# Nanobody substitutions against cysteine-rich DPF motif domain-containing protein 1

The starting nanobody covered a surface made mostly of loops on cysteine-rich DPF motif domain-containing protein 1 from Cicadellinae. One part was a proline-rich loop with a phenylalanine and several charged residues, and the other was a neighbouring patch of leucines, cysteines and a short polar loop. All structures and binding effects described here were computed, not measured.

Target sequence (possibly one domain of the protein): MSEKSSAEVETRPEFQCTVCGLSEIYDYKGKQPPFSKLINLANECYIMKDPFSPPKRGQFLVLGSDCVLCRKPFCQGADCSFYYIDFYCLQCALKNIGLFPSQLHEILCKRKK

Starting nanobody: DVQLVESGGGSVQAGGSLRLSCAASGRISDADEAAWFRQAPGKEREFVVAIKLSDGSASYADSVKGRFTISVDNAKDTVYLQMNSLKPEDTAVYYCAARRFDRRHYRYLHYWGLGTQVTVSS

Residues are numbered sequentially along each chain, without an antibody numbering scheme. Each substitution was made in the binder and compared with the parent, the best design up to that point.

Step 1. Tyrosine went in place of His110, a CDR3 residue lying against the target's Pro51 and Phe52. The substitution was predicted to be harmless but offered no gain, so the parent stayed. Tyrosine met the same residues, suggesting that either ring suited the spot. Elsewhere, the binder's Tyr106 reached target Gln76, while its Arg104 lost a backbone hydrogen bond to Asp79 and its His105 left Cys80.

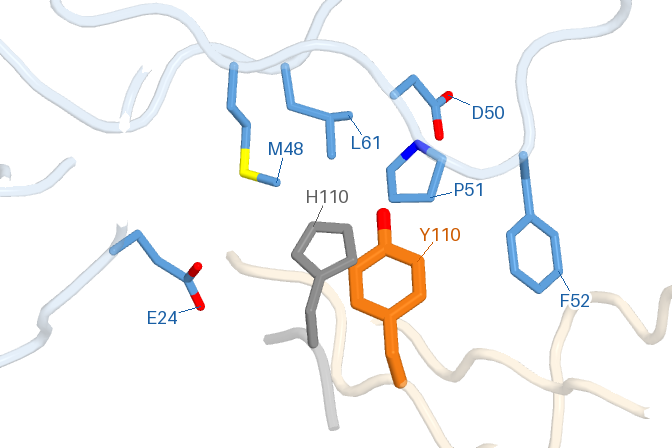
Tyrosine in place of His110 near target Pro51 and Phe52, with the old side chain gray, the new one orange and target residues blue. Throughout, dashed lines are the polar contacts of just the one model drawn; the description keeps to bonds found in a majority of the models.

Step 2. Lysine was tried in place of Arg107, which rested in CDR3 against the target's Leu22 and Cys75. This was predicted to be harmful and was dropped. The variant had no reliable pose, so its contacts could not be read. Since lysine kept the charge, arginine's length or flat guanidinium group may have mattered.

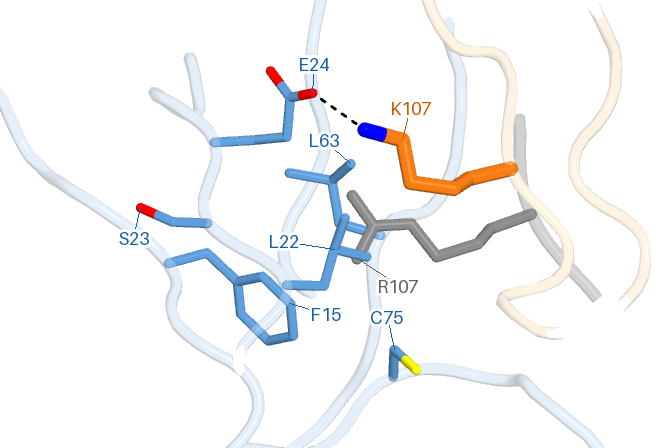
Lysine in place of Arg107, with target residues including Leu22 and Cys75.

Step 3. Threonine went in place of Leu109, a CDR3 residue that only grazed the target's Leu22. Predicted to be helpful, this substitution gave the new parent. Thr109 made no lasting contact with the target. The shifts around binder residues 104 to 106 matched those of step 1, which had brought no gain, so the contacts did not explain the improvement.

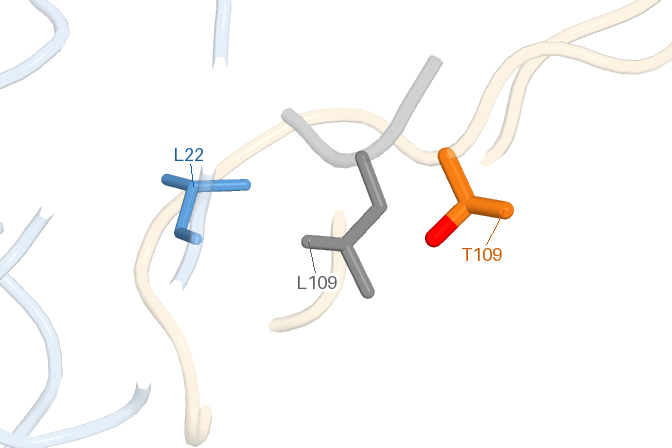
Threonine in place of Leu109, with target Leu22.

Step 4. Serine was put in place of Ala97, which sat at the base of CDR3 against the target's Phe52. The change was predicted to be harmless, with no advantage, and was not kept. Serine still touched Phe52, probably because a hydroxyl added little bulk.

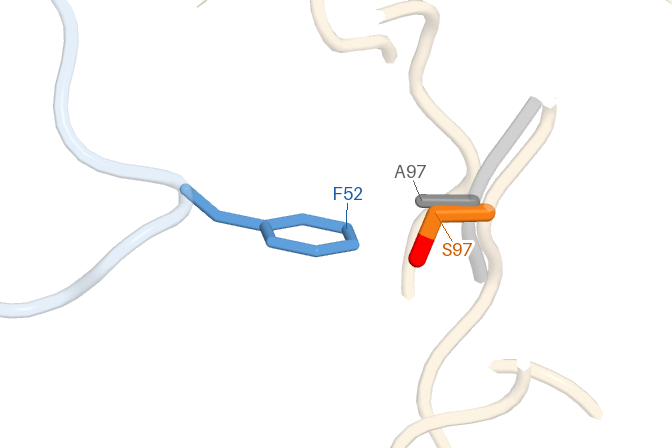
Serine in place of Ala97, beside target Phe52.

Step 5. The same contact with target Phe52 was tested with methionine in place of Ala97. This was predicted to be very harmful, and alanine stayed. No dependable pose emerged. Together with the serine result, this suggested that only a small side chain left room for the phenyl ring.

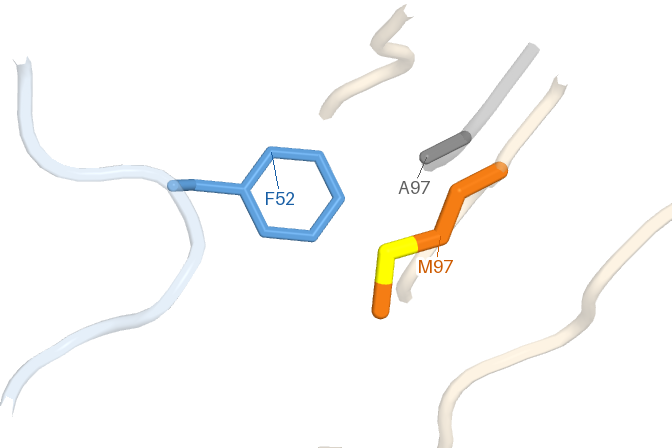
Methionine in place of Ala97, beside target Phe52.

Step 6. Tyrosine went in place of Arg99, a CDR3 residue that formed a salt bridge with the target's Asp50 and lay against Phe52. The prediction was for a severely harmful effect, and the variant was discarded. It could not be placed on the target with confidence. Tyrosine had no positive charge to offer Asp50, and its rigid ring may have fitted poorly beside Phe52.

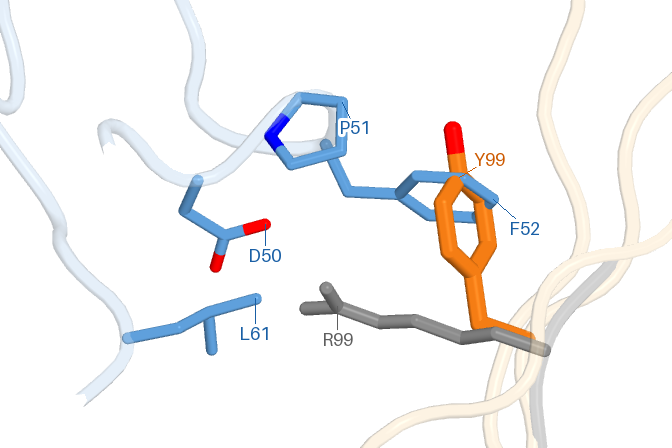
Tyrosine in place of Arg99, laid onto the earlier design's pose, with target Asp50, Pro51, Phe52 and Leu61.

Step 7. Valine was tried in place of Ala98, a CDR3 residue in only faint contact with the target's Phe52. It was predicted to be harmless, and the parent stood. The contact remained faint, probably because this side chain pointed away from the ring.

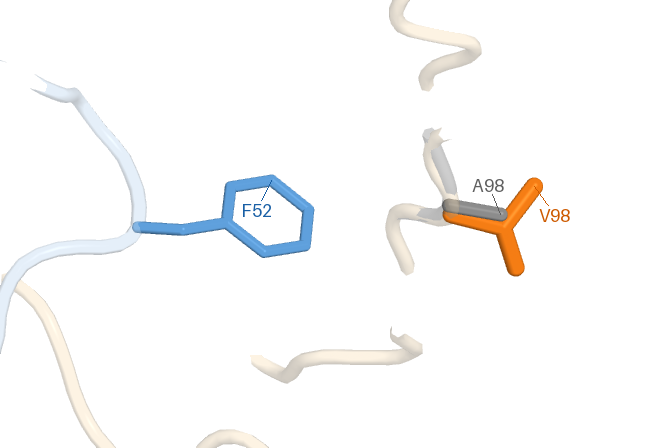
Valine in place of Ala98, with target Phe52.

Step 8. Lysine in place of Arg107 was tried in the Thr109 parent, where the arginine lay against the target's Leu22. It was again predicted to be harmful, and arginine was retained. Lysine touched Leu22, but the binder's Arg104 lost its backbone hydrogen bond to target Ala78. Arg107 may therefore have helped to hold the loop in position.

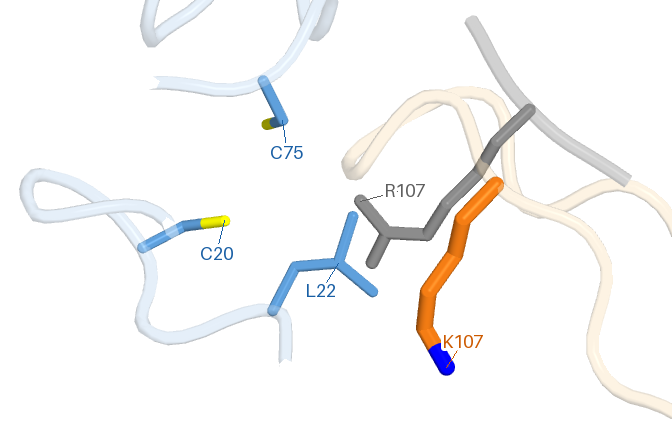
Lysine in place of Arg107, with target Cys20, Leu22 and Cys75.

Step 9. Tyrosine went in place of Arg103, a CDR3 residue with no persistent target contact. The exchange was predicted to be harmless and was not adopted. Tyrosine also stayed clear of the target, which probably explained why such different chemistry was tolerated.

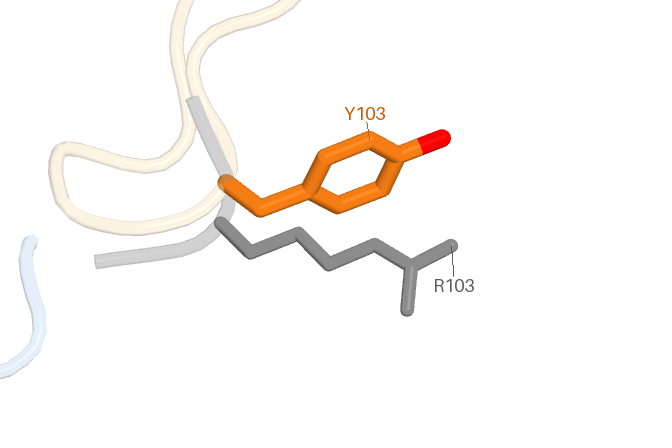
Tyrosine in place of Arg103, with no target residue close enough to be drawn.

Step 10. Arginine was put in place of Tyr106, which leaned on the target's Gln76 from CDR3. This was predicted to be helpful and was carried forward. Arg106 kept that contact, although it came near the like charge of target Arg111. A long, flexible hydrogen-bond donor may have suited this polar loop, but the contacts at this step did not account for the gain.

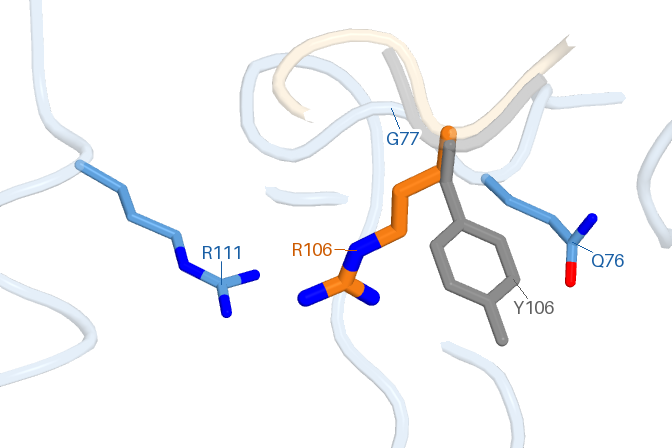
Arginine in place of Tyr106, with target Gln76, Gly77 and Arg111.

Step 11. Aspartate went in place of Ser59, a CDR2 residue that brushed the target's Pro54 and Arg57. The substitution was predicted to be harmless, no more, and serine remained. Asp59 sat against Pro54 and formed a salt bridge with Arg57. The cost of stripping water from the charges may have offset that pairing.

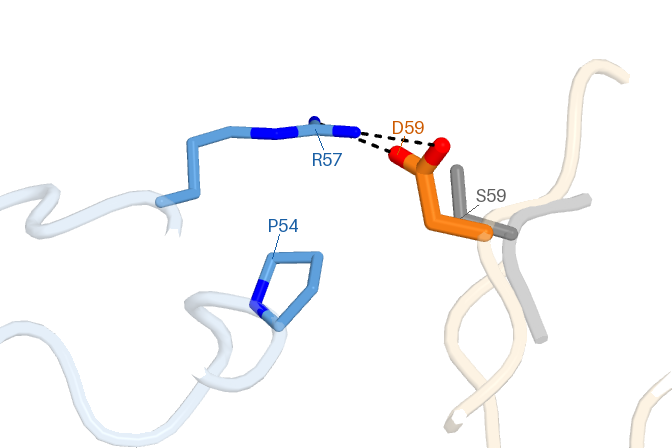
Aspartate in place of Ser59, with target Pro54 and Arg57.

Step 12. Serine was tried in place of Arg104 in CDR3. The arginine had a backbone hydrogen bond to the target's Ala78 and a salt bridge with Asp79, and lay near the like charge of Lys113. The substitution was predicted to be harmful and was set aside. Serine lost both bonds and only skimmed target Gly77 and Ala78, suggesting that the salt bridge had anchored this part of the loop.

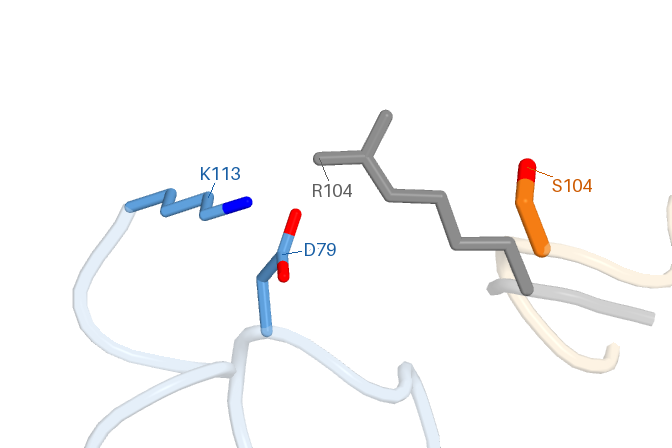
Serine in place of Arg104, with target Asp79 and Lys113.

Step 13. Asparagine went in place of Tyr108, the CDR3 residue covering the target's Leu61. A strongly harmful effect was predicted, so tyrosine was kept. The variant had no trustworthy pose. A short, polar amide was probably a poor replacement for an aromatic face against leucine.

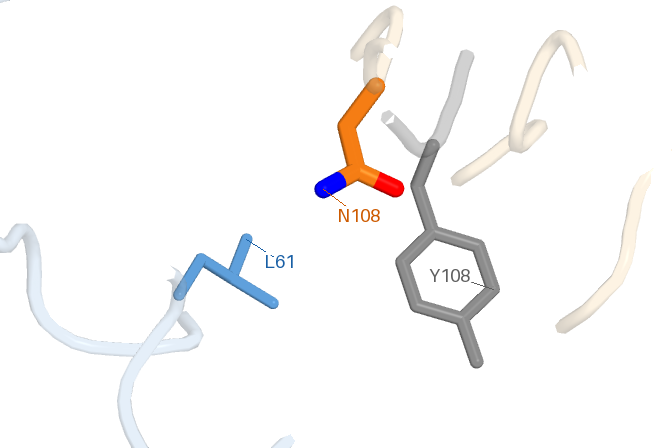
Asparagine in place of Tyr108, with target Leu61.

Step 14. Isoleucine was put in place of Glu33, a CDR1 residue that bordered the target's Phe52. This was predicted to be very harmful and went no further. No convincing pose was found, although a hydrophobic residue might seem to suit phenylalanine. Isoleucine's branching may have crowded the ring, or the lost charge may have supported the binder's own loops.

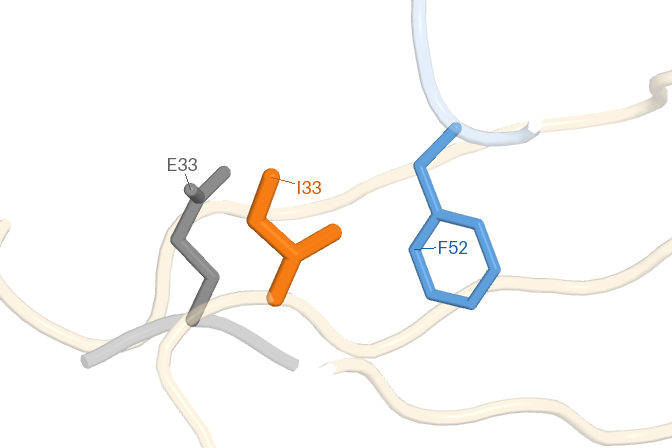
Isoleucine in place of Glu33, beside target Phe52.

Step 15. Isoleucine went in place of Arg106, which touched the target's Gln76 and lay near Arg111. The change was predicted to be harmful, leaving the parent as it was. Isoleucine kept the Gln76 contact and removed the like-charge pairing. With arginine ahead of both tyrosine and isoleucine, its reach and polar tip seemed to outweigh any repulsion.

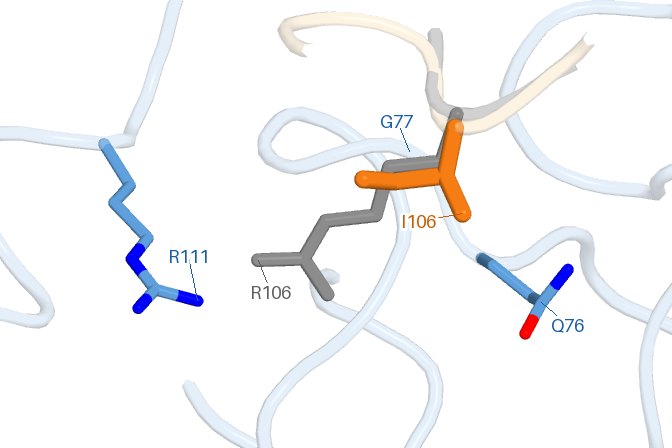
Isoleucine in place of Arg106, with target Gln76, Gly77 and Arg111.

Step 16. Methionine was tried in place of Arg104, the partner of target Ala78 and Asp79. It was predicted to be harmful and was not kept. Like serine, it lost the hydrogen bond and salt bridge and made only glancing contact with target Gly77 and Ala78. Length without charge was apparently insufficient.

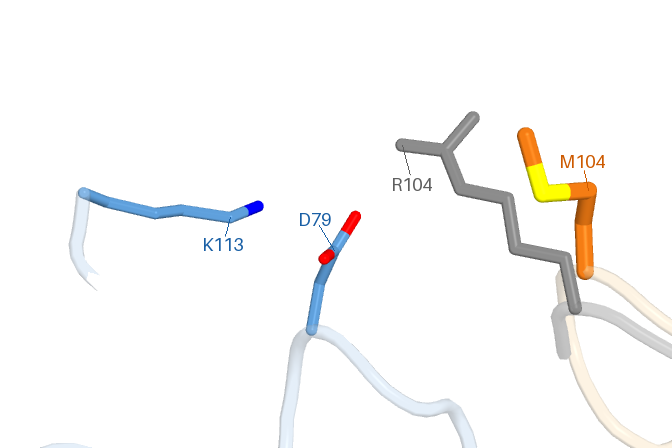
Methionine in place of Arg104, with target Asp79 and Lys113.

Step 17. Lysine went in place of His105, a CDR3 residue whose backbone was hydrogen-bonded to that of the target's Gly77. The substitution was predicted to be helpful and was adopted. Lys105 kept the same backbone bond, and no new side-chain contact explained the gain.

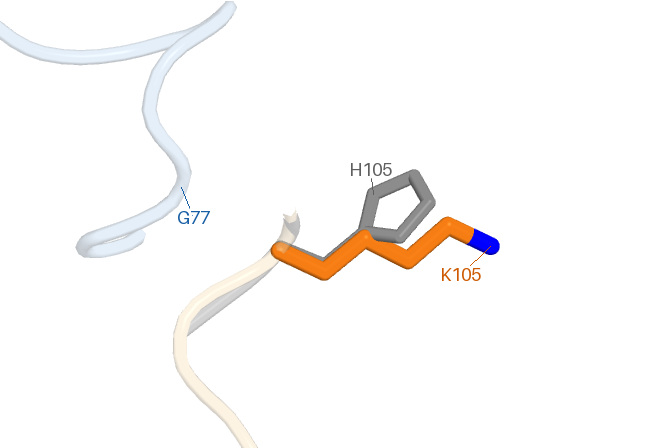
Lysine in place of His105, with target Gly77.

The best design overall carried Lys105, Arg106 and Thr109. It was predicted to be far better than the start, although confidence in its modelled interface was only moderate. In that model, Arg106 also hydrogen-bonded to the backbone of target Gln76 and touched Ala78.

Final nanobody: DVQLVESGGGSVQAGGSLRLSCAASGRISDADEAAWFRQAPGKEREFVVAIKLSDGSASYADSVKGRFTISVDNAKDTVYLQMNSLKPEDTAVYYCAARRFDRRKRRYTHYWGLGTQVTVSS

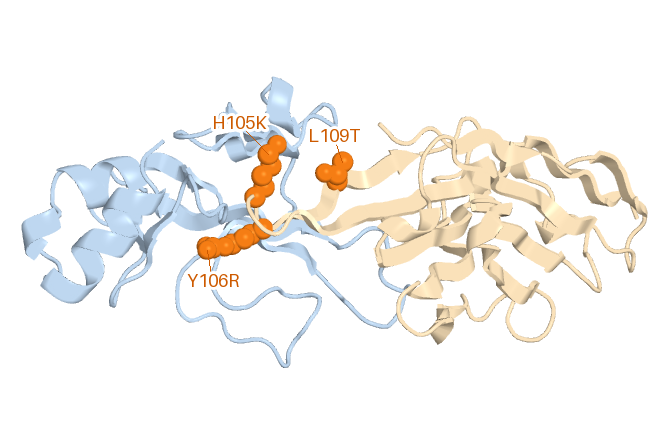
The final complex, with the target pale blue, the binder pale orange and side chains that differ from the start as orange spheres.

The predictions favored a close-fitting pocket around the target's Phe52. On the binder, that meant a small residue at 97, arginine at 99 to pair with target Asp50, glutamate at 33, and histidine or tyrosine at 110. The binder's Ala35, Phe37 and Phe47 completed the pocket, and its Asp62 paired with target Lys56, but these were never varied.

Along CDR3, the predictions favored arginine at 104 for target Asp79, lysine at 105 with its backbone bonded to Gly77, and arginine at 106 beside Gln76. They also favored arginine at 107 against Leu22, tyrosine at 108 over Leu61, and threonine over leucine at 109. Binder positions 59, 98 and 103 tolerated the changes tried, without benefit. The predictions argued against bulk at 97, uncharged residues at 99 or 104, isoleucine at 33 or 106, lysine at 107 and a small polar residue at 108.